# Changing a minibinder against a DUF4296 protein

The target was a DUF4296 domain-containing protein from Flavobacteriales.

Target sequence: MKYITITVLFLLTLFSCEKSKIPTEPKKNERIITMNQITTNYDTLVNKVKLKGSIDAYDELFFSFMDSNEAERTDSMMVYSKIMAEKYNYQKAYLDYFKALCEKFNIYIDYPHYDKLDISKMPEDSKKQAKGWLNQMLEKKIITKEQYDAIKK

Starting binder: MKVYRSPDKKITVFEKEEDGNLIRFLVRPGEGVTYRADLDLKAPLKLAIAKAKDKKGEDYTLALLKVGDKIIVYIQDKYGYREIKLEEQ

Folding the sequences together gives this model.
């Protein structure tokens, strides 16, 4: 019985290693789509978000924060997502703001699973802020009642 | 040539050797399509994006970010974003 357990574990590790050795370059006739490198100046993106509510600028600006440490990322995301949500009614930005607020307190949303989300241990001021934001998202039908109710508050 | 994969092995990225200031990445998100990113190493942000489609034909944004030796893929759709840190093979 002990040897069967060891053998199964060993076989599992072998399958992992073999999968890592299988990747091959794309075939010559495989369809290839070009990804465009972001070259737009940061200040230009910020101005397009603030002044025009440009979704494209916001989405591009969003990715530029991913190069920062988590604290700087969450602070920046909360600033610009709030603008896009409240001023320009961009539905994704409501979700981006809530995700960043949760991450500030080491709460990580496992998209699309809201039933595992627990904000009950946030500090009271932040928890009130998060609940208020969730109420807005529910009212605007950005999340369903079922999703709202699944979150432990 | 370096190879990176997501923890669930659904995403594979090939990093070709540098050619001057450019590094070519081939990104396979699992939809039978390959995306090519030529990143300028001198650019302040080593990030490339493309519009992509999932298995149901719905649009999403596929992004490739290089931070030092780390390769990160982002998938952004109408429900939010997902950060996927790739592991070198």
């Amino acid at each position: 019985m002990k040897y069967i357990t060891i053998t199964v574990l060993f076989l599992l590790t072998l399958f992992s290693c073999e999968k890592s050795k299988i990747p091959t370059e794309p075939k010559k006739n495989e369809r290839i789509i070009t990804m465009n490198q972001i070259t737009t100046n940061y200040d230009t993106l910020v101005n397009k978000v603030k002044l025009k509510g440009s979704i494209d600028a916001y989405d591009e600006l969003f990715f530029s924060f991913m190069d920062s440490n988590e604290a700087e990322r969450t602070d920046s995301m909360m600033v610009y997502s709030k603008i896009m949500a409240e001023k320009y009614n961009y539905q994704k930005a409501y979700l981006d703001y809530f995700k960043a607020l949760c991450e500030k307190f080491n709460i990580y949303i496992d998209y699309p699973h809201y039933d595992k989300l627990d904000i009950s241990k946030m500090p009271e001021d932040s928890k009130k802020q998060a609940k208020g934001w969730l109420n807005q998202m529910l009212e605007k039908k950005i999340i369903t009642k079922e999703q709202y109710d699944a979150i432990k508050k | 040539m370096k190879v990176y994969r997501s923890p669930d092995k659904k995403i594979t990225v090939f990093e070709k050797e540098e050619d001057g200031n450019l590094i070519r990445f081939l990104v396979r998100p699992g939809e039978g399509v390959t995306y090519r990113a030529d990143l300028d190493l001198k650019a302040p942000l080593k990030l490339a994006i493309a519009k992509a489609k999932d298995k149901k034909g719905e649009d999403y944004t596929l992004a490739l970010l290089k931070v030092g030796d780390k390769i990160i893929v982002y998938i952004q759709d109408k429900y939010g974003y997902r950060e996927i840190k790739l592991e070198e093979q």

All structures and outcomes here were predicted by computer, not measured.

## 1. L47D

The first template, meaning the best design so far, was the starting binder. Its strand residue Leu47 paired backbones with target Ile38 and rested against Ile38 and Phe63. The computed effect of L47D on binding was strongly negative, so the template stood. The mutant could not be placed reliably on the target, probably because burying a charge among hydrophobic side chains is costly.

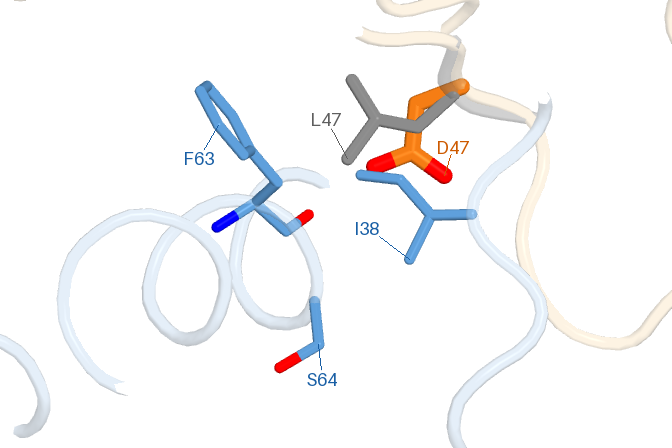
L47D, with the old side chain gray, the new one orange, and target Ile38, Phe63 and Ser64 blue. The close-ups each come from a single predicted structure, whose polar contacts are dashed; the discussion ignores those that don't recur across predictions.

## 2. Q76R

Binder Gln76, on a strand, lay against target Asp59, Phe62, Phe63 and Lys92. The Q76R mutant was predicted to bind better and became the template. Arginine kept those neighbours and formed salt bridges with target Asp59 and Asp96. Pairing with both acids likely outweighed losses elsewhere, including backbone hydrogen bonds to target Gln37.

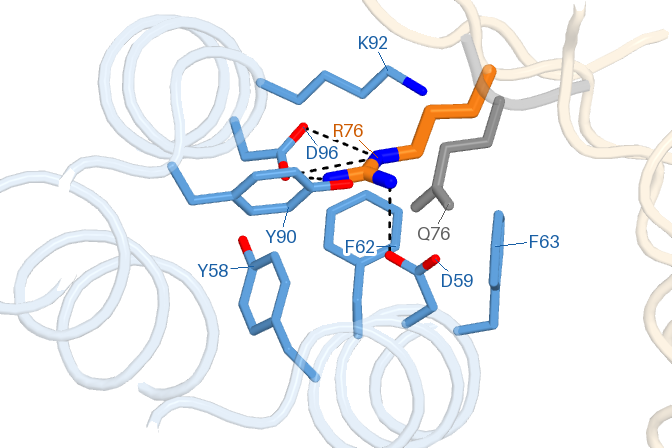
Q76R among target Asp59, Phe62, Phe63, Lys92 and Asp96.

## 3. L45R

In a binder loop, Leu45 touched target Ser64 and Asp67. Predicted affinity rose with L45R, which joined the template. Arg45 hydrogen-bonded to target Ser64 and the Thr40 backbone, while the backbones of binder Arg45 and Asp40 regained their bonds to target Gln37. A long polar side chain seemed to anchor this loop better.

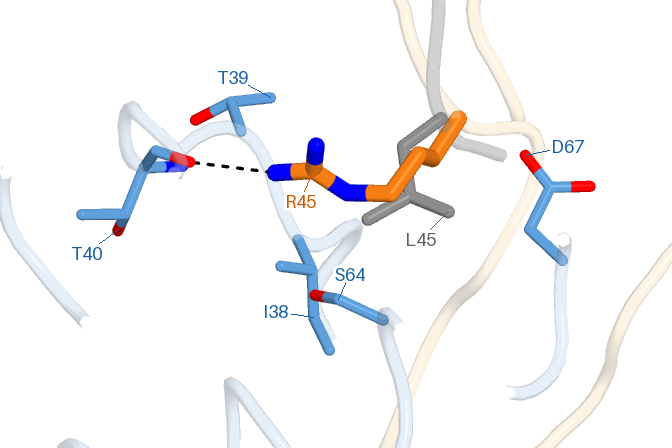
L45R beside target Thr40, Ser64 and Asp67.

## 4. F14N

The binder's strand residue Phe14 leaned on target Thr24. When introduced, F14N had little effect on modelled binding and was not kept. Asparagine found no lasting partner on the target, suggesting that the ring's contact had been dispensable.

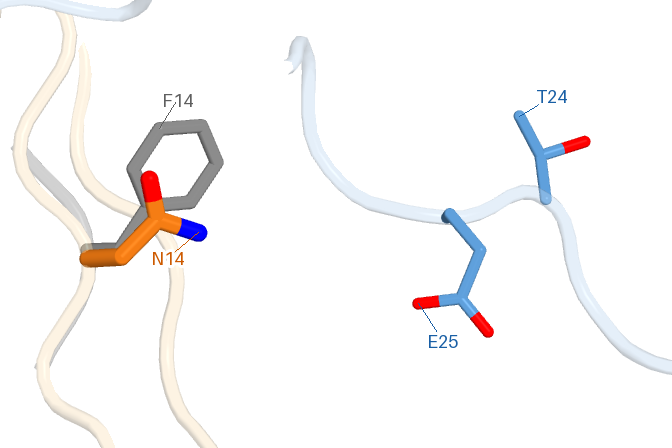
F14N near target Thr24 and Glu25.

## 5. G32Y

Gly32, in a binder loop, only grazed target Glu30. Judged against the template, the predicted effect of G32Y was neutral, and glycine stayed. Tyrosine merely brushed target Arg31, apparently finding no pocket for its ring.

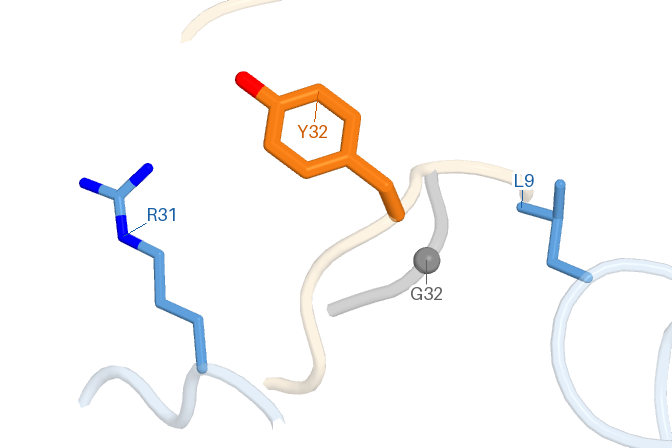
G32Y with target Leu9 and Arg31.

## 6. A43S

The binder's loop residue Ala43 made faint contact with target Gln37. Computed binding was flat for A43S, which was set aside. Serine skimmed target Gln37, Ile38 and Thr39, probably too loosely for its hydroxyl to matter.

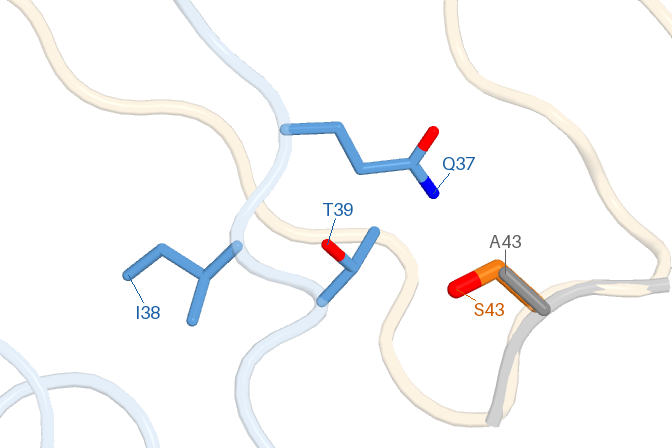
A43S beside target Gln37, Ile38 and Thr39.

## 7. L47V

Binder Leu47 still sat against target Ile38 and Phe63. The L47V mutant was expected to bind about as well as the template, which kept leucine. Valine preserved the backbone pairing and packing with target Ile38, trading Phe63 for Asp67. Taken with L47D, this suggested that hydrophobic character mattered more here than exact shape.

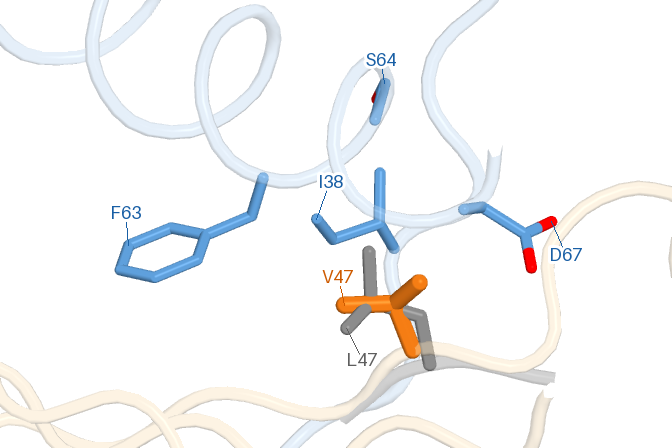
L47V with target Ile38, Phe63 and Asp67.

## 8. R76M

Binder Arg76 bridged target Asp59 and Asp96 and touched Phe62, Phe63 and the similarly charged Lys92. Predicted affinity fell with R76M, so arginine remained. Methionine lay against all of these except Asp96 but formed no salt bridges. Removing the repulsion from target Lys92 apparently did not repay that loss.

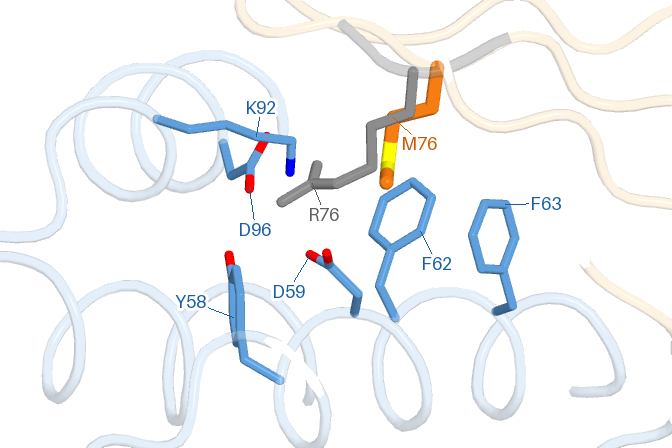
R76M among target Asp59, Phe62, Phe63, Lys92 and Asp96.

## 9. R76Q

This change put the original glutamine in place of binder Arg76, the partner of target Asp59 and Asp96. In this template, R76Q greatly impaired modelled binding and was rejected. Glutamine touched target Phe62, Phe63 and Lys92, and binder Tyr81 gained a hydrogen bond to target Glu103. The missing salt bridges were again the likely cause, though the contacts did not explain why glutamine cost more than methionine.

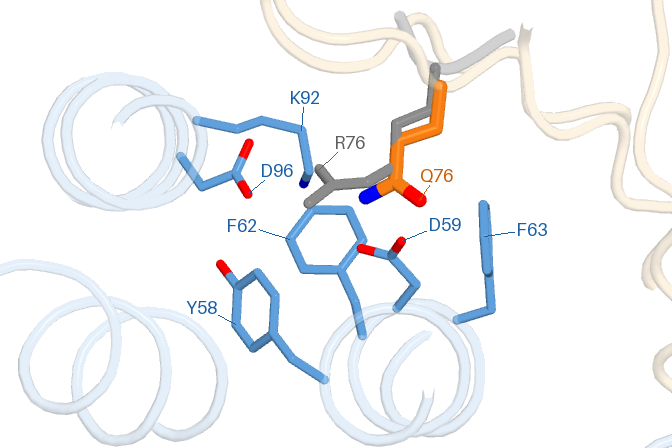
R76Q among target Asp59, Phe62, Phe63, Lys92 and Asp96.

## 10. I49F

On a binder strand, Ile49 paired backbones with target Asn36 and nestled against Ile38 and Phe63. The predicted effect of I49F was a reduction in binding, and isoleucine stayed. Phenylalanine kept the pairing and the Ile38 contact but met target Glu60 instead of Phe63, while binder Arg45 lost its hydrogen bond to target Ser64. The ring may have been too bulky for this spot.

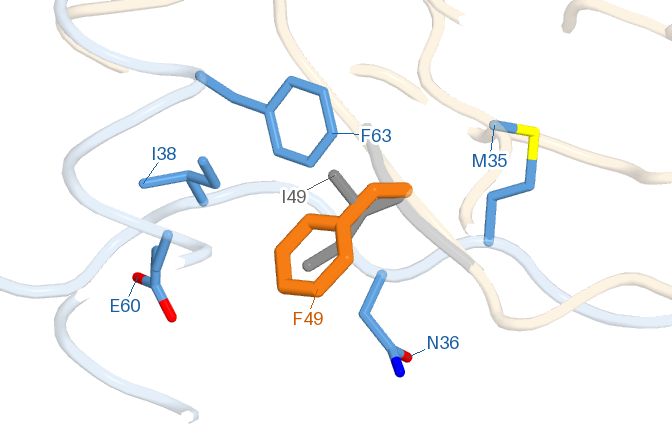
I49F with target Asn36, Ile38, Glu60 and Phe63.

## 11. L39S

The binder's strand residue Leu39 rested on target Gln37. L39S came out negative for computed binding and was dropped. Serine hardly reached Gln37, binder Asp40 and Arg45 lost their backbone bonds to it, and Arg45 also released target Thr40. Leucine's bulk may have steadied this network.

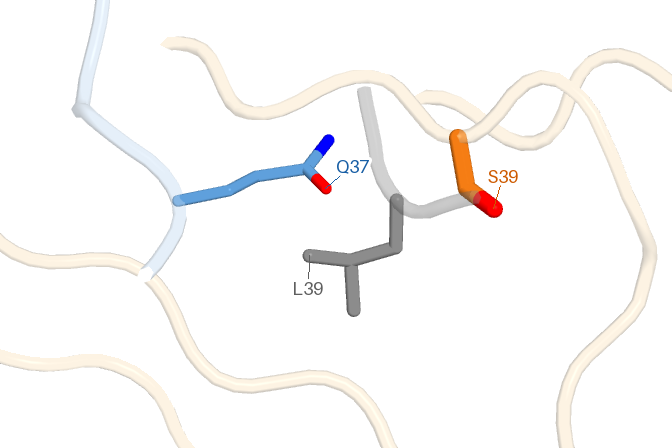
L39S beside target Gln37.

## 12. A63V

Binder Ala63, on a strand, touched the target's Phe63. The A63V mutant was predicted to bind better and became the template. Valine kept that contact, and the surrounding packing shifted: binder Tyr81 reached the ring, while binder Ile49 and Thr61 left it. Target Ser64 gained contact with binder Leu47 but lost its hydrogen bond to binder Arg45. Valine, which suits strands, plausibly filled the space beside the ring more snugly.

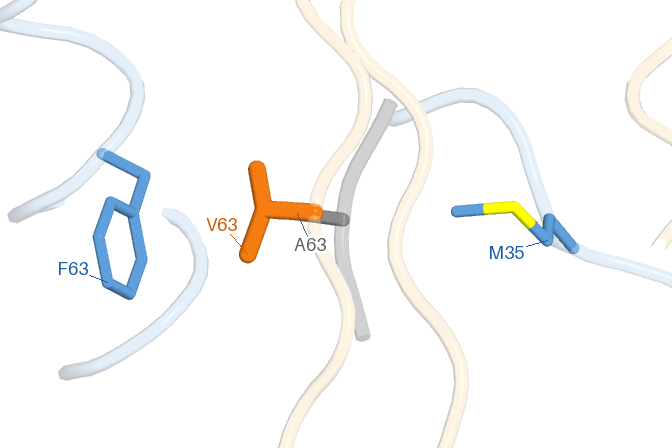
A63V with target Met35 and Phe63.

## 13. K46L

Lys46, in a binder loop, lay just within reach of target Gln37. Predicted affinity held level with K46L, which was not adopted. Leucine made equally slight contact, so this side chain probably contributed little.

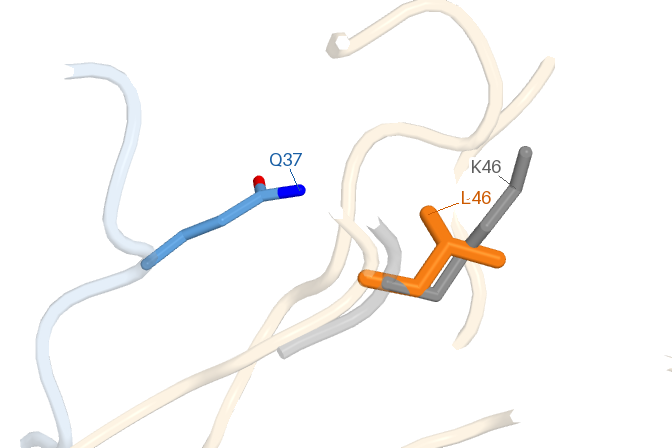
K46L near target Gln37.

## 14. G80L

The binder's loop residue Gly80 lightly brushed target Leu95 and Tyr111. Introducing G80L severely weakened predicted binding, so glycine was retained. Leucine pressed against target Tyr111 and Pro112, but binder Tyr79 lost Pro112, and binder Tyr81 lost its backbone hydrogen bond to target Lys99. The loop may have needed glycine's small size or flexibility to position those tyrosines.

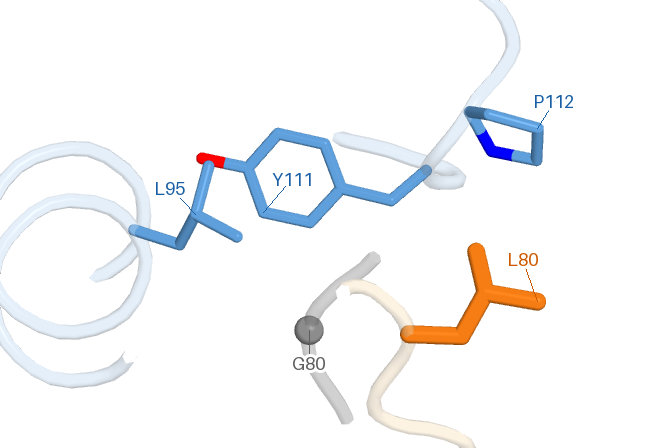
G80L with target Leu95, Tyr111 and Pro112.

## 15. T34M

On a binder strand, Thr34 hydrogen-bonded to target Glu30 and paired backbones with Arg31 and Ile33. Against the template, the modelled effect of T34M was neutral, and threonine stayed. Methionine replaced the Glu30 bond with packing and kept the backbone pairing, which was probably this position's main contribution.

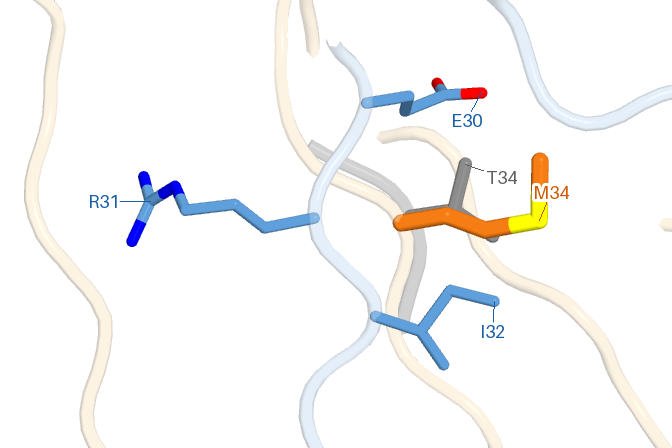
T34M beside target Glu30, Arg31 and Ile32.

## 16. D40L

The binder's strand residue Asp40 bonded through its backbone to target Gln37. Computed binding was about the same with D40L, leaving the template unchanged. Leucine had no stable target contact, and binder Arg45 switched from target Gln37 and Thr40 to a hydrogen bond with the Ser64 backbone and a salt bridge with Asp67. Those gains may have offset the losses.

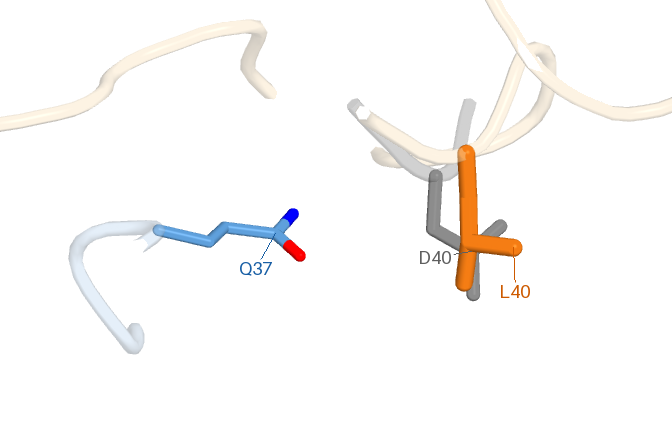
D40L near target Gln37.

## The resulting design

The best design carried L45R, A63V and Q76R. It was predicted to bind far better than the starting binder, with a confidently modelled interface.

Final sequence: MKVYRSPDKKITVFEKEEDGNLIRFLVRPGEGVTYRADLDLKAPRKLAIAKAKDKKGEDYTLVLLKVGDKIIVYIRDKYGYREIKLEEQ

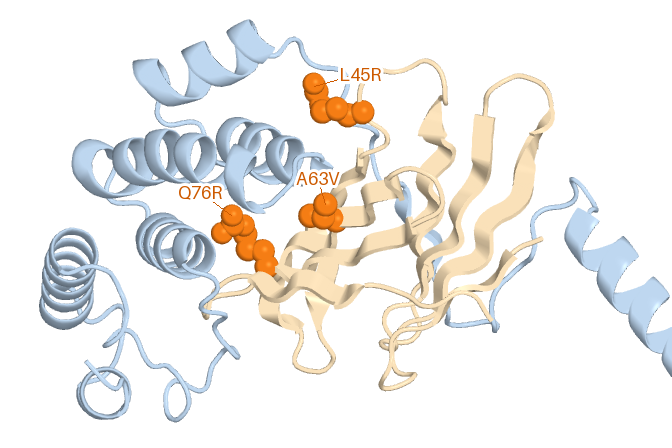
The final complex, with the target pale blue, the binder pale orange, and the side chains changed by L45R, A63V and Q76R as orange spheres.

## What this target wants

The predictions favored a binder whose strands paired with the target's Arg31 to Ile38 stretch through the backbones of Thr34, Arg36, Leu47 and Ile49. Hydrophobic binder side chains surrounded target Met35, while binder Leu47, Val63, Tyr74 and Tyr81 gathered around target Phe63.

On the binder, they favored arginine at 76 to meet target Asp59 and Asp96, arginine at 45 for hydrogen bonding, and valine over alanine at 63. Aliphatic residues suited the paired strands: leucine at 39, leucine or valine at 47, and isoleucine at 49.

They disfavored aspartate at 47, the uncharged residues tried at 76, serine at 39, and added bulk at 49 or Gly80. The single changes tried at binder positions 14, 32, 34, 40, 43 and 46 made little predicted difference.